# Substitutions in a minibinder against a PTS EIIB type-3 domain-containing protein

The target was a PTS EIIB type-3 domain-containing protein from Gammaproteobacteria.

Target sequence: MIKILLISDTGISPQMLAQKMRDDAQARGIDVSIECRSVFDYRECAAEYDAALLAPQSRHHLRECQQSAAAAGKPLACIDPDLFWDLKSAAVLDLALSLLNNP

Starting binder sequence: SVEEERIALQIAFFLVFQGLYKRAKAAGNEEAVDAVIEAYGRINRVYSAGGSPEELERAFERLVRAVEEVARRN

None of these binders was made or assayed; all structures and binding effects are predictions.

Trial 1. Gln18Lys replaced a glutamine in the binder's first helix that lay against target Trp85 and hydrogen-bonded to its backbone. The predicted effect on binding, relative to the starting design, was strongly favorable, and the variant became the reference. Lys18 still touched Trp85 and formed a salt bridge with target Asp86. That charge pair probably outweighed the loss of hydrogen bonds from binder positions 18 and 21 to the target backbone.

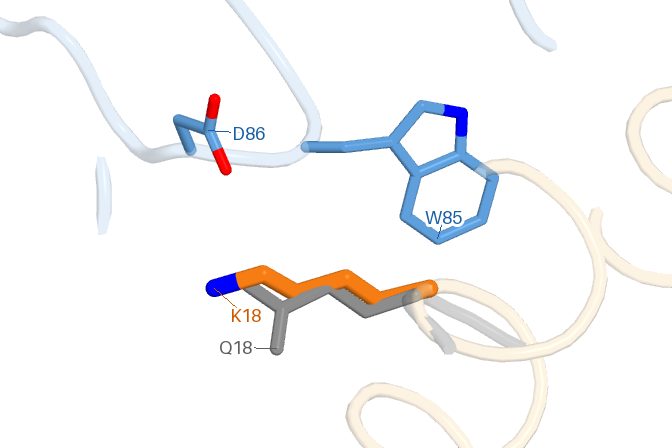
Gln18Lys, with the old side chain in gray, the new one in orange, and target Trp85 and Asp86 in blue. The close-ups each come from a single predicted structure, whose polar contacts are dashed; a bond that most other predictions lack is treated as absent in the text.

Trial 2. Gln10Trp and Tyr21Met both changed the first helix, where Gln10 touched target Ile12, and Tyr21 rested on target Pro81 and Trp85 while hydrogen-bonding to Asp82. Prediction placed the pair far below the reference. No reliable bound pose emerged, so neither the added bulk at position 10 nor the missing ring and hydroxyl at 21 could be singled out.

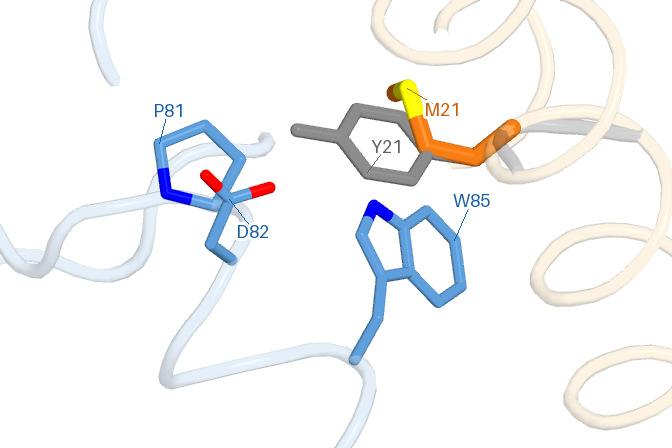
Tyr21Met, overlaid on the reference pose, with target Pro81, Asp82 and Trp85.

Trial 3. Tyr21Gly removed the same tyrosine side chain, while Asn44Lys replaced a second-helix residue touching target Asp9 and Gly11. In terms of predicted binding, this was a large step backward, again without a dependable pose. Glycine offers little packing and tends to destabilize helices, and lysine may fit poorly against that target loop; either could have contributed.

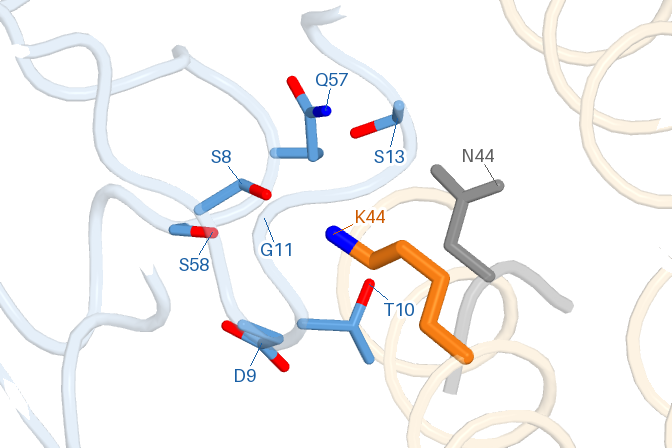
Asn44Lys beside target Asp9, Thr10 and Gly11.

Trial 4. Asn44Tyr alone put an aromatic ring where the asparagine had met target Asp9 and Gly11. The modelled interface was worse than that of the reference. Tyr44 kept both neighbors and added target Thr10, and binder Phe14 reached target Phe84, so the contacts did not explain the decline. A small polar side chain may simply suit this loop better.

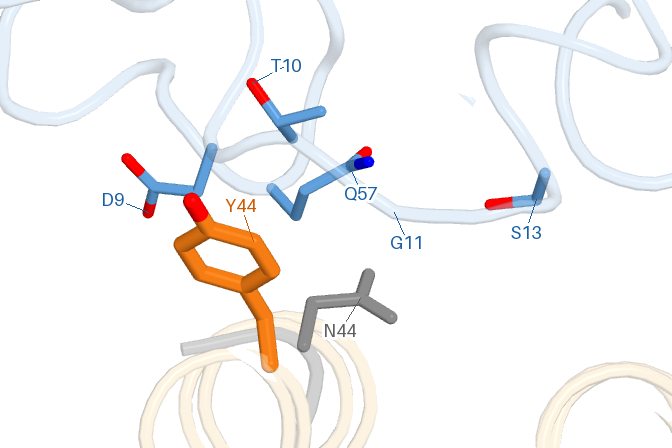
Asn44Tyr with target Asp9, Thr10, Gly11, Ser13 and Gln57.

Trial 5. Phe17Ile exchanged a first-helix ring lying against target Trp85 for a branched aliphatic side chain. The takeaway was that predicted binding deteriorated sharply. Ile17 still touched Trp85 and binder Lys18 added packing against target Asp86, but binder Tyr40 lost target Phe84. A flat ring probably matched the tryptophan better than isoleucine could.

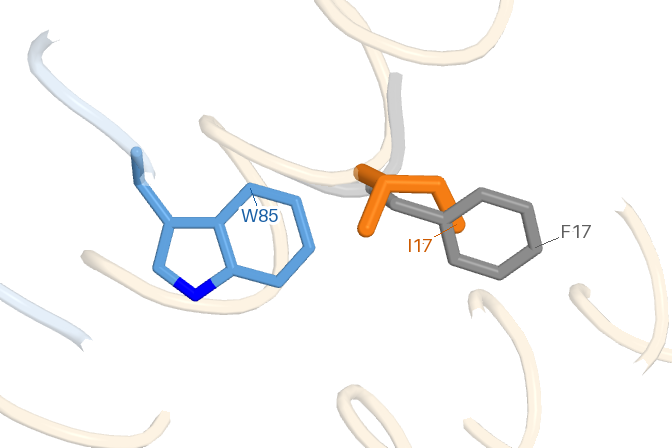
Phe17Ile next to target Trp85.

Trial 6. Phe14Tyr added a hydroxyl to a first-helix ring contacting target Ser13, Trp85 and Leu87, and Asn44Lys again changed the residue beside target Asp9 and Gly11. The computed verdict on binding was strongly unfavorable, and the binder could not be placed with confidence. Burying a hydroxyl can be costly, but Lys44 was shared with trial 3, and neither substitution was tried alone.

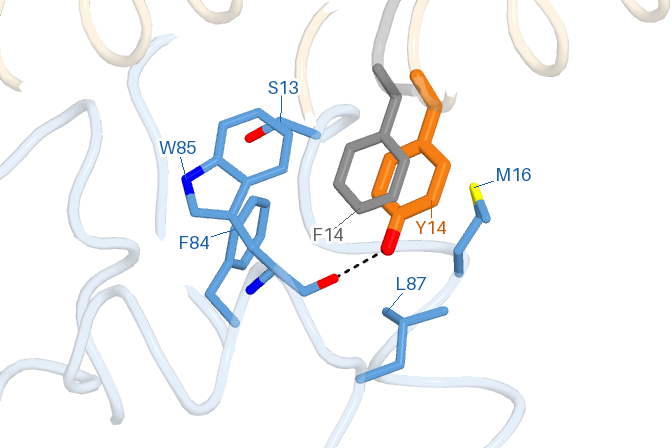
Phe14Tyr among target Ser13, Met16, Phe84, Trp85 and Leu87.

Trial 7. Glu38Tyr and Ala39Asn changed adjacent second-helix residues, neither in consistent contact with the target. Prediction ranked the pair above the reference, and both were carried forward. Tyr38 lay against target His60, while Asn39 found no lasting partner. Binder Phe14 also gained target Phe84, and binder Ile37 gained target Pro56. The new ring contact was a plausible cause, although the substitutions were not separated.

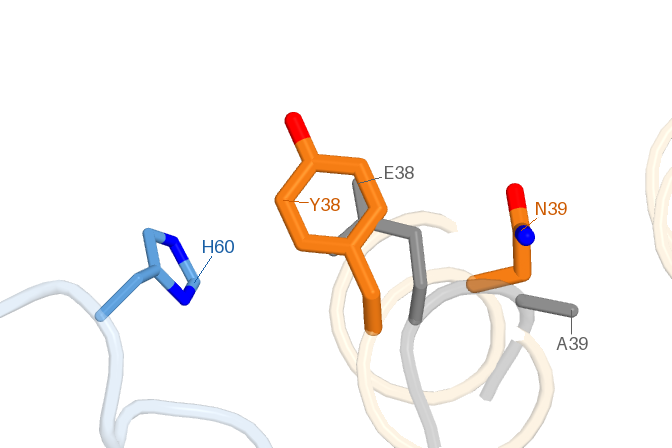
Glu38Tyr and Ala39Asn with target His60.

Trial 8. Ile37Leu reshaped a second-helix side chain nestled among target Pro56, Gln57, Arg59 and Pro81. For expected binding, this was an improvement, and the variant became the reference. Leu37 kept all those neighbors and also reached target Trp85. Elsewhere, binder Ile11 took over from Ile7 against target Ile12, and binder Ser48 lost a hydrogen bond to the backbone of target Asp9. Branching farther from the backbone probably let leucine fill the space beside the tryptophan.

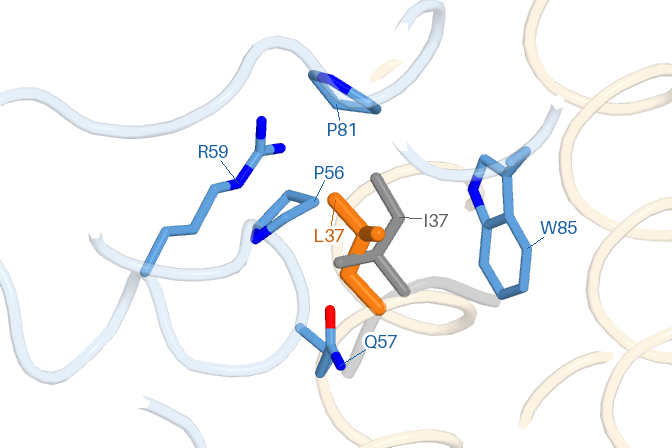
Ile37Leu among target Pro56, Gln57, Arg59, Pro81 and Trp85.

Trial 9. Arg45Ala truncated a second-helix arginine that touched target Phe40 and formed a salt bridge with target Asp9. The predicted interface was about as good as that of the reference, which was retained. Ala45 only grazed Asp9, and binder Asn44 lost its contact there too. The salt bridge apparently added little, perhaps because water competed for both charges.

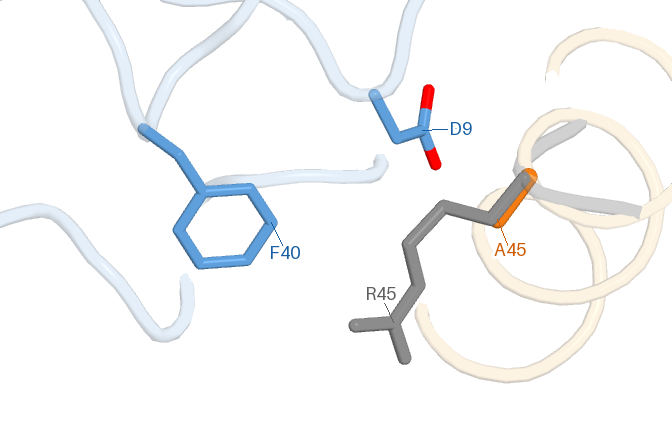
Arg45Ala with target Asp9 and Phe40.

Trial 10. Phe14Leu removed the ring that now touched target Ser13, Phe84, Trp85 and Leu87. The upshot was weaker predicted binding. Leu14 kept only Ser13 and Trp85. Binder Val36 gained contact with Trp85, but binder Tyr40 lost target Phe84 and binder Asn44 lost target Asp9. Leucine was probably too small to span this hydrophobic patch.

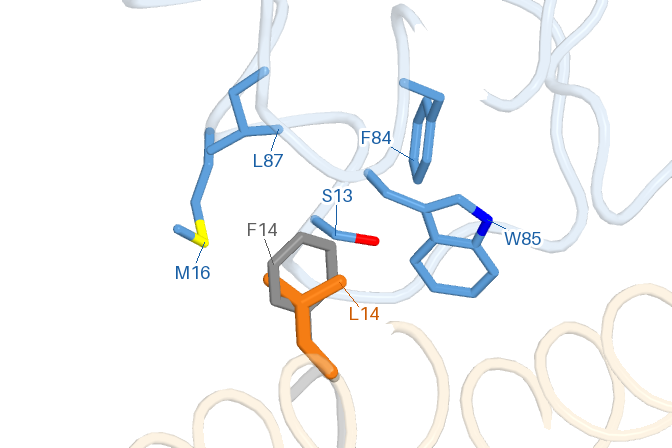
Phe14Leu among target Ser13, Met16, Phe84, Trp85 and Leu87.

Trial 11. Glu57Lys reversed a charge in the binder's third helix, at a position with no persistent target contact. Its computed effect on binding was neutral, and it was not kept. Lys57 likewise found no partner, presumably because it lay away from the interface.

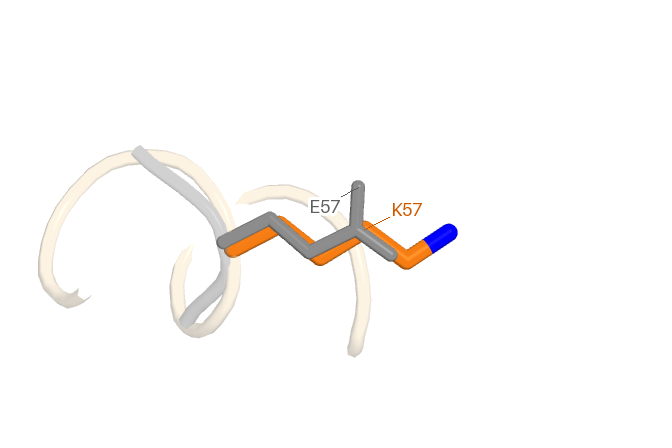
Glu57Lys, with no target residue near enough to show.

Trial 12. Arg45Lys kept a positive charge where the arginine had paired with target Asp9 and touched Phe40. Prediction put it level with the reference, which stayed unchanged. Lys45 touched both residues without forming the salt bridge, again suggesting that the bridge was dispensable.

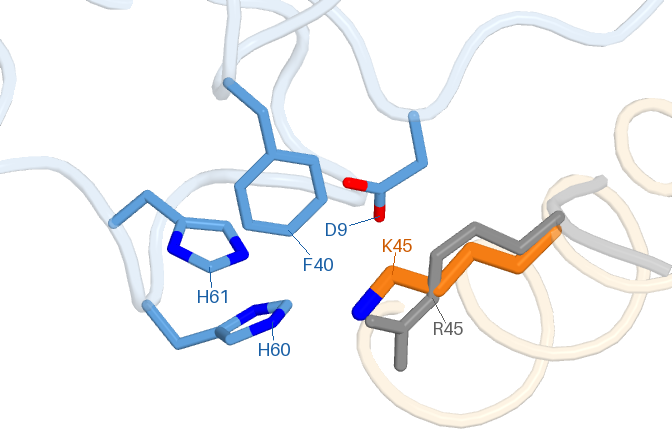
Arg45Lys with target Asp9, Phe40, His60 and His61.

Trial 13. Gln10Met replaced the amide lying against target Ile12 with a nonpolar side chain of similar length. In modelled binding, it was neither a gain nor a loss, and Gln10 stayed. Met10 still touched Ile12, while binder Asn44 lost its hydrogen bond to the backbone of target Thr10. Either flexible side chain seemed able to cover the isoleucine.

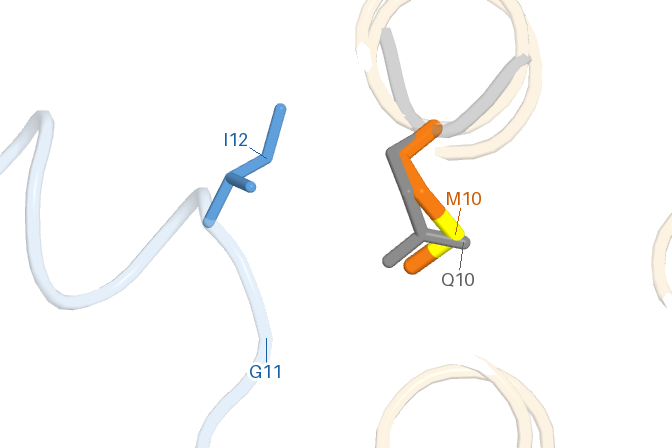
Gln10Met beside target Gly11 and Ile12.

Trial 14. Tyr40Asp replaced a second-helix tyrosine that hydrogen-bonded to target Ser13 and touched Gln57, Phe84 and Trp85. The computed interface roughly equalled that of the reference, and the substitution was not adopted. Asp40 still touched Gln57 and Trp85, and now hydrogen-bonded to Gln57. At target Ile12, binder Gln10 gained a backbone hydrogen bond and Ile7 took over from Ile11, while binder Asn44 lost packing against target Thr10. The new polar contacts may have offset the missing ring.

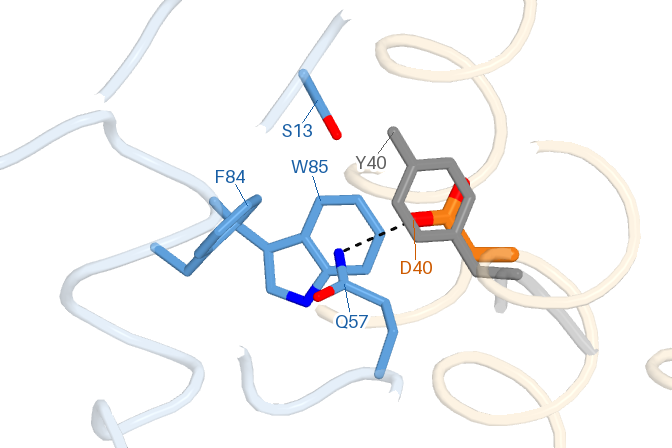
Tyr40Asp with target Ser13, Gln57, Phe84 and Trp85.

Trial 15. Gln10His changed the residue against target Ile12, and Tyr40Ile replaced the tyrosine bonded to target Ser13. The result was a steep fall in predicted binding. His10 touched Ile12 and hydrogen-bonded to its backbone, whereas Ile40 met target Gln57 and Trp85 with no hydrogen bond. Binder Val36 and Ser48 gained contacts, but binder Phe14 lost target Leu87 and binder Asn44 lost target Thr10. Since aspartate was tolerated, position 40 may need a hydrogen-bonding group, though a cost from His10 could not be excluded.

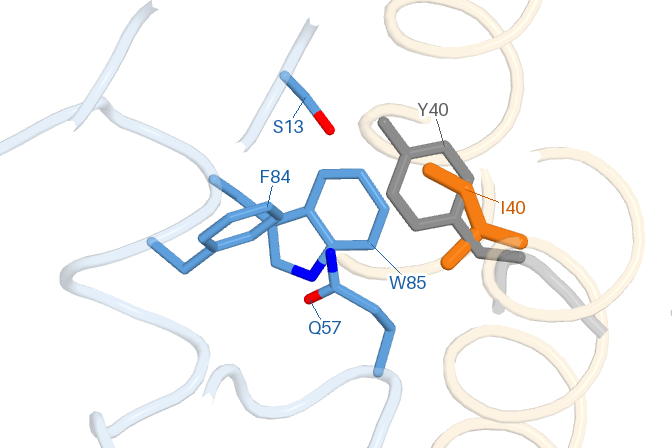
Tyr40Ile with target Ser13, Gln57, Phe84 and Trp85.

Trial 16. Gln10Met, beside target Ile12, was combined with Gly41Ala, at a second-helix glycine that only brushed target Asp9 and Gln57. The predicted effect on binding was neutral, and the reference stood. Ala41 made fuller contact with both, but binder Leu37 lost target Pro81, and binder Asn44 lost target Asp9 and its hydrogen bond to Thr10. As Gln10Met alone was neutral, the methyl group seemed merely to trade contacts.

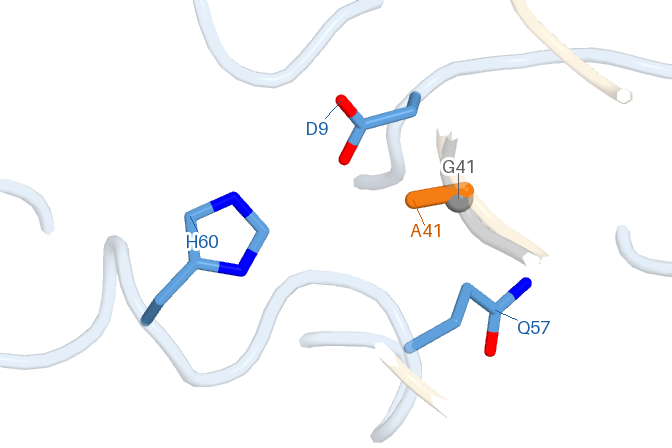
Gly41Ala with target Asp9, Gln57 and His60.

Trial 17. Ile7Val shortened a first-helix residue that now scarcely reached target Ile12, and Ala66Lys added a charge at a third-helix position outside the interface. Prediction ranked the pair alongside the reference, and neither was kept. Val7 remained marginal and Lys66 made no stable target contact, which probably explained the lack of effect.

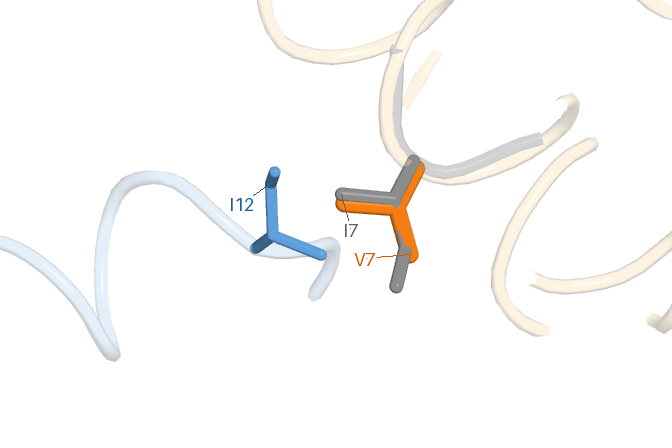
Ile7Val near target Ile12.

Trial 18. Tyr38Phe removed the hydroxyl from the ring against target His60, and Ala66Glu made the same outlying third-helix position acidic. Expected binding neither rose nor fell appreciably, and the reference was retained. Phe38 still lay against His60 and Glu66 had no regular partner, suggesting that the ring was sufficient at position 38.

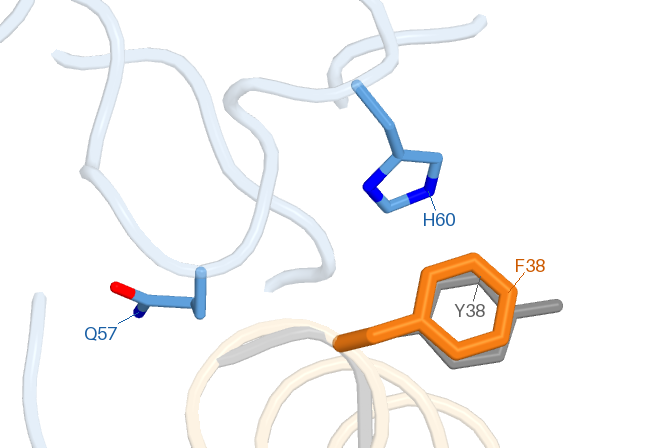
Tyr38Phe with target Gln57 and His60.

The best design overall came from trial 8 and carried Gln18Lys, Ile37Leu, Glu38Tyr and Ala39Asn. It was predicted to bind far better than the starting design, with a confidently modelled interface.

Final binder sequence: SVEEERIALQIAFFLVFKGLYKRAKAAGNEEAVDAVLYNYGRINRVYSAGGSPEELERAFERLVRAVEEVARRN

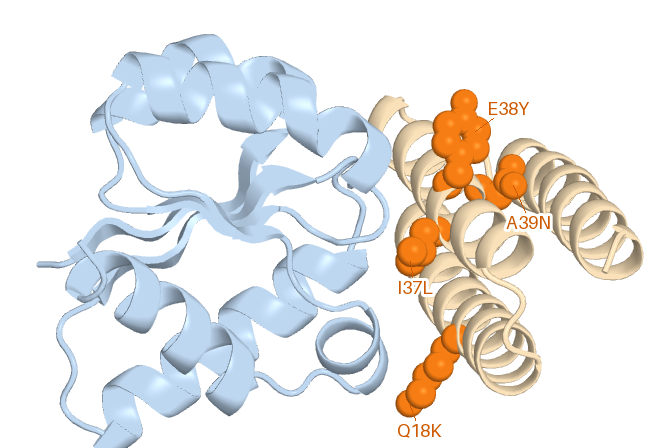
The final complex, with the target in pale blue, the binder in pale orange, and side chains that differ from the start as orange spheres.

The predictions favor a binder that surrounds target Trp85 and its neighbors, with phenylalanine at binder positions 14 and 17, leucine at 37 and probably tyrosine at 21. They favor positive charge beside this patch, where binder Lys18 and Lys22 paired with target Asp86, and binder Lys25 with target Asp82. Along the second helix, where binder Asp34 paired with target Arg59, they point to an aromatic ring at 38 against target His60, a hydrogen-bonding side chain at 40, and a small polar residue such as asparagine at 44 against the target loop from Asp9 to Gly11.

The predictions argue against isoleucine at binder position 17, leucine at 14 and tyrosine at 44. Replacing Tyr21, or introducing Trp10, His10, Tyr14, Ile40 or Lys44, also warrants caution, although these were seen only in pairs. The changes tried at binder positions 7, 41, 45, 57 and 66 were tolerated but brought no predicted gain.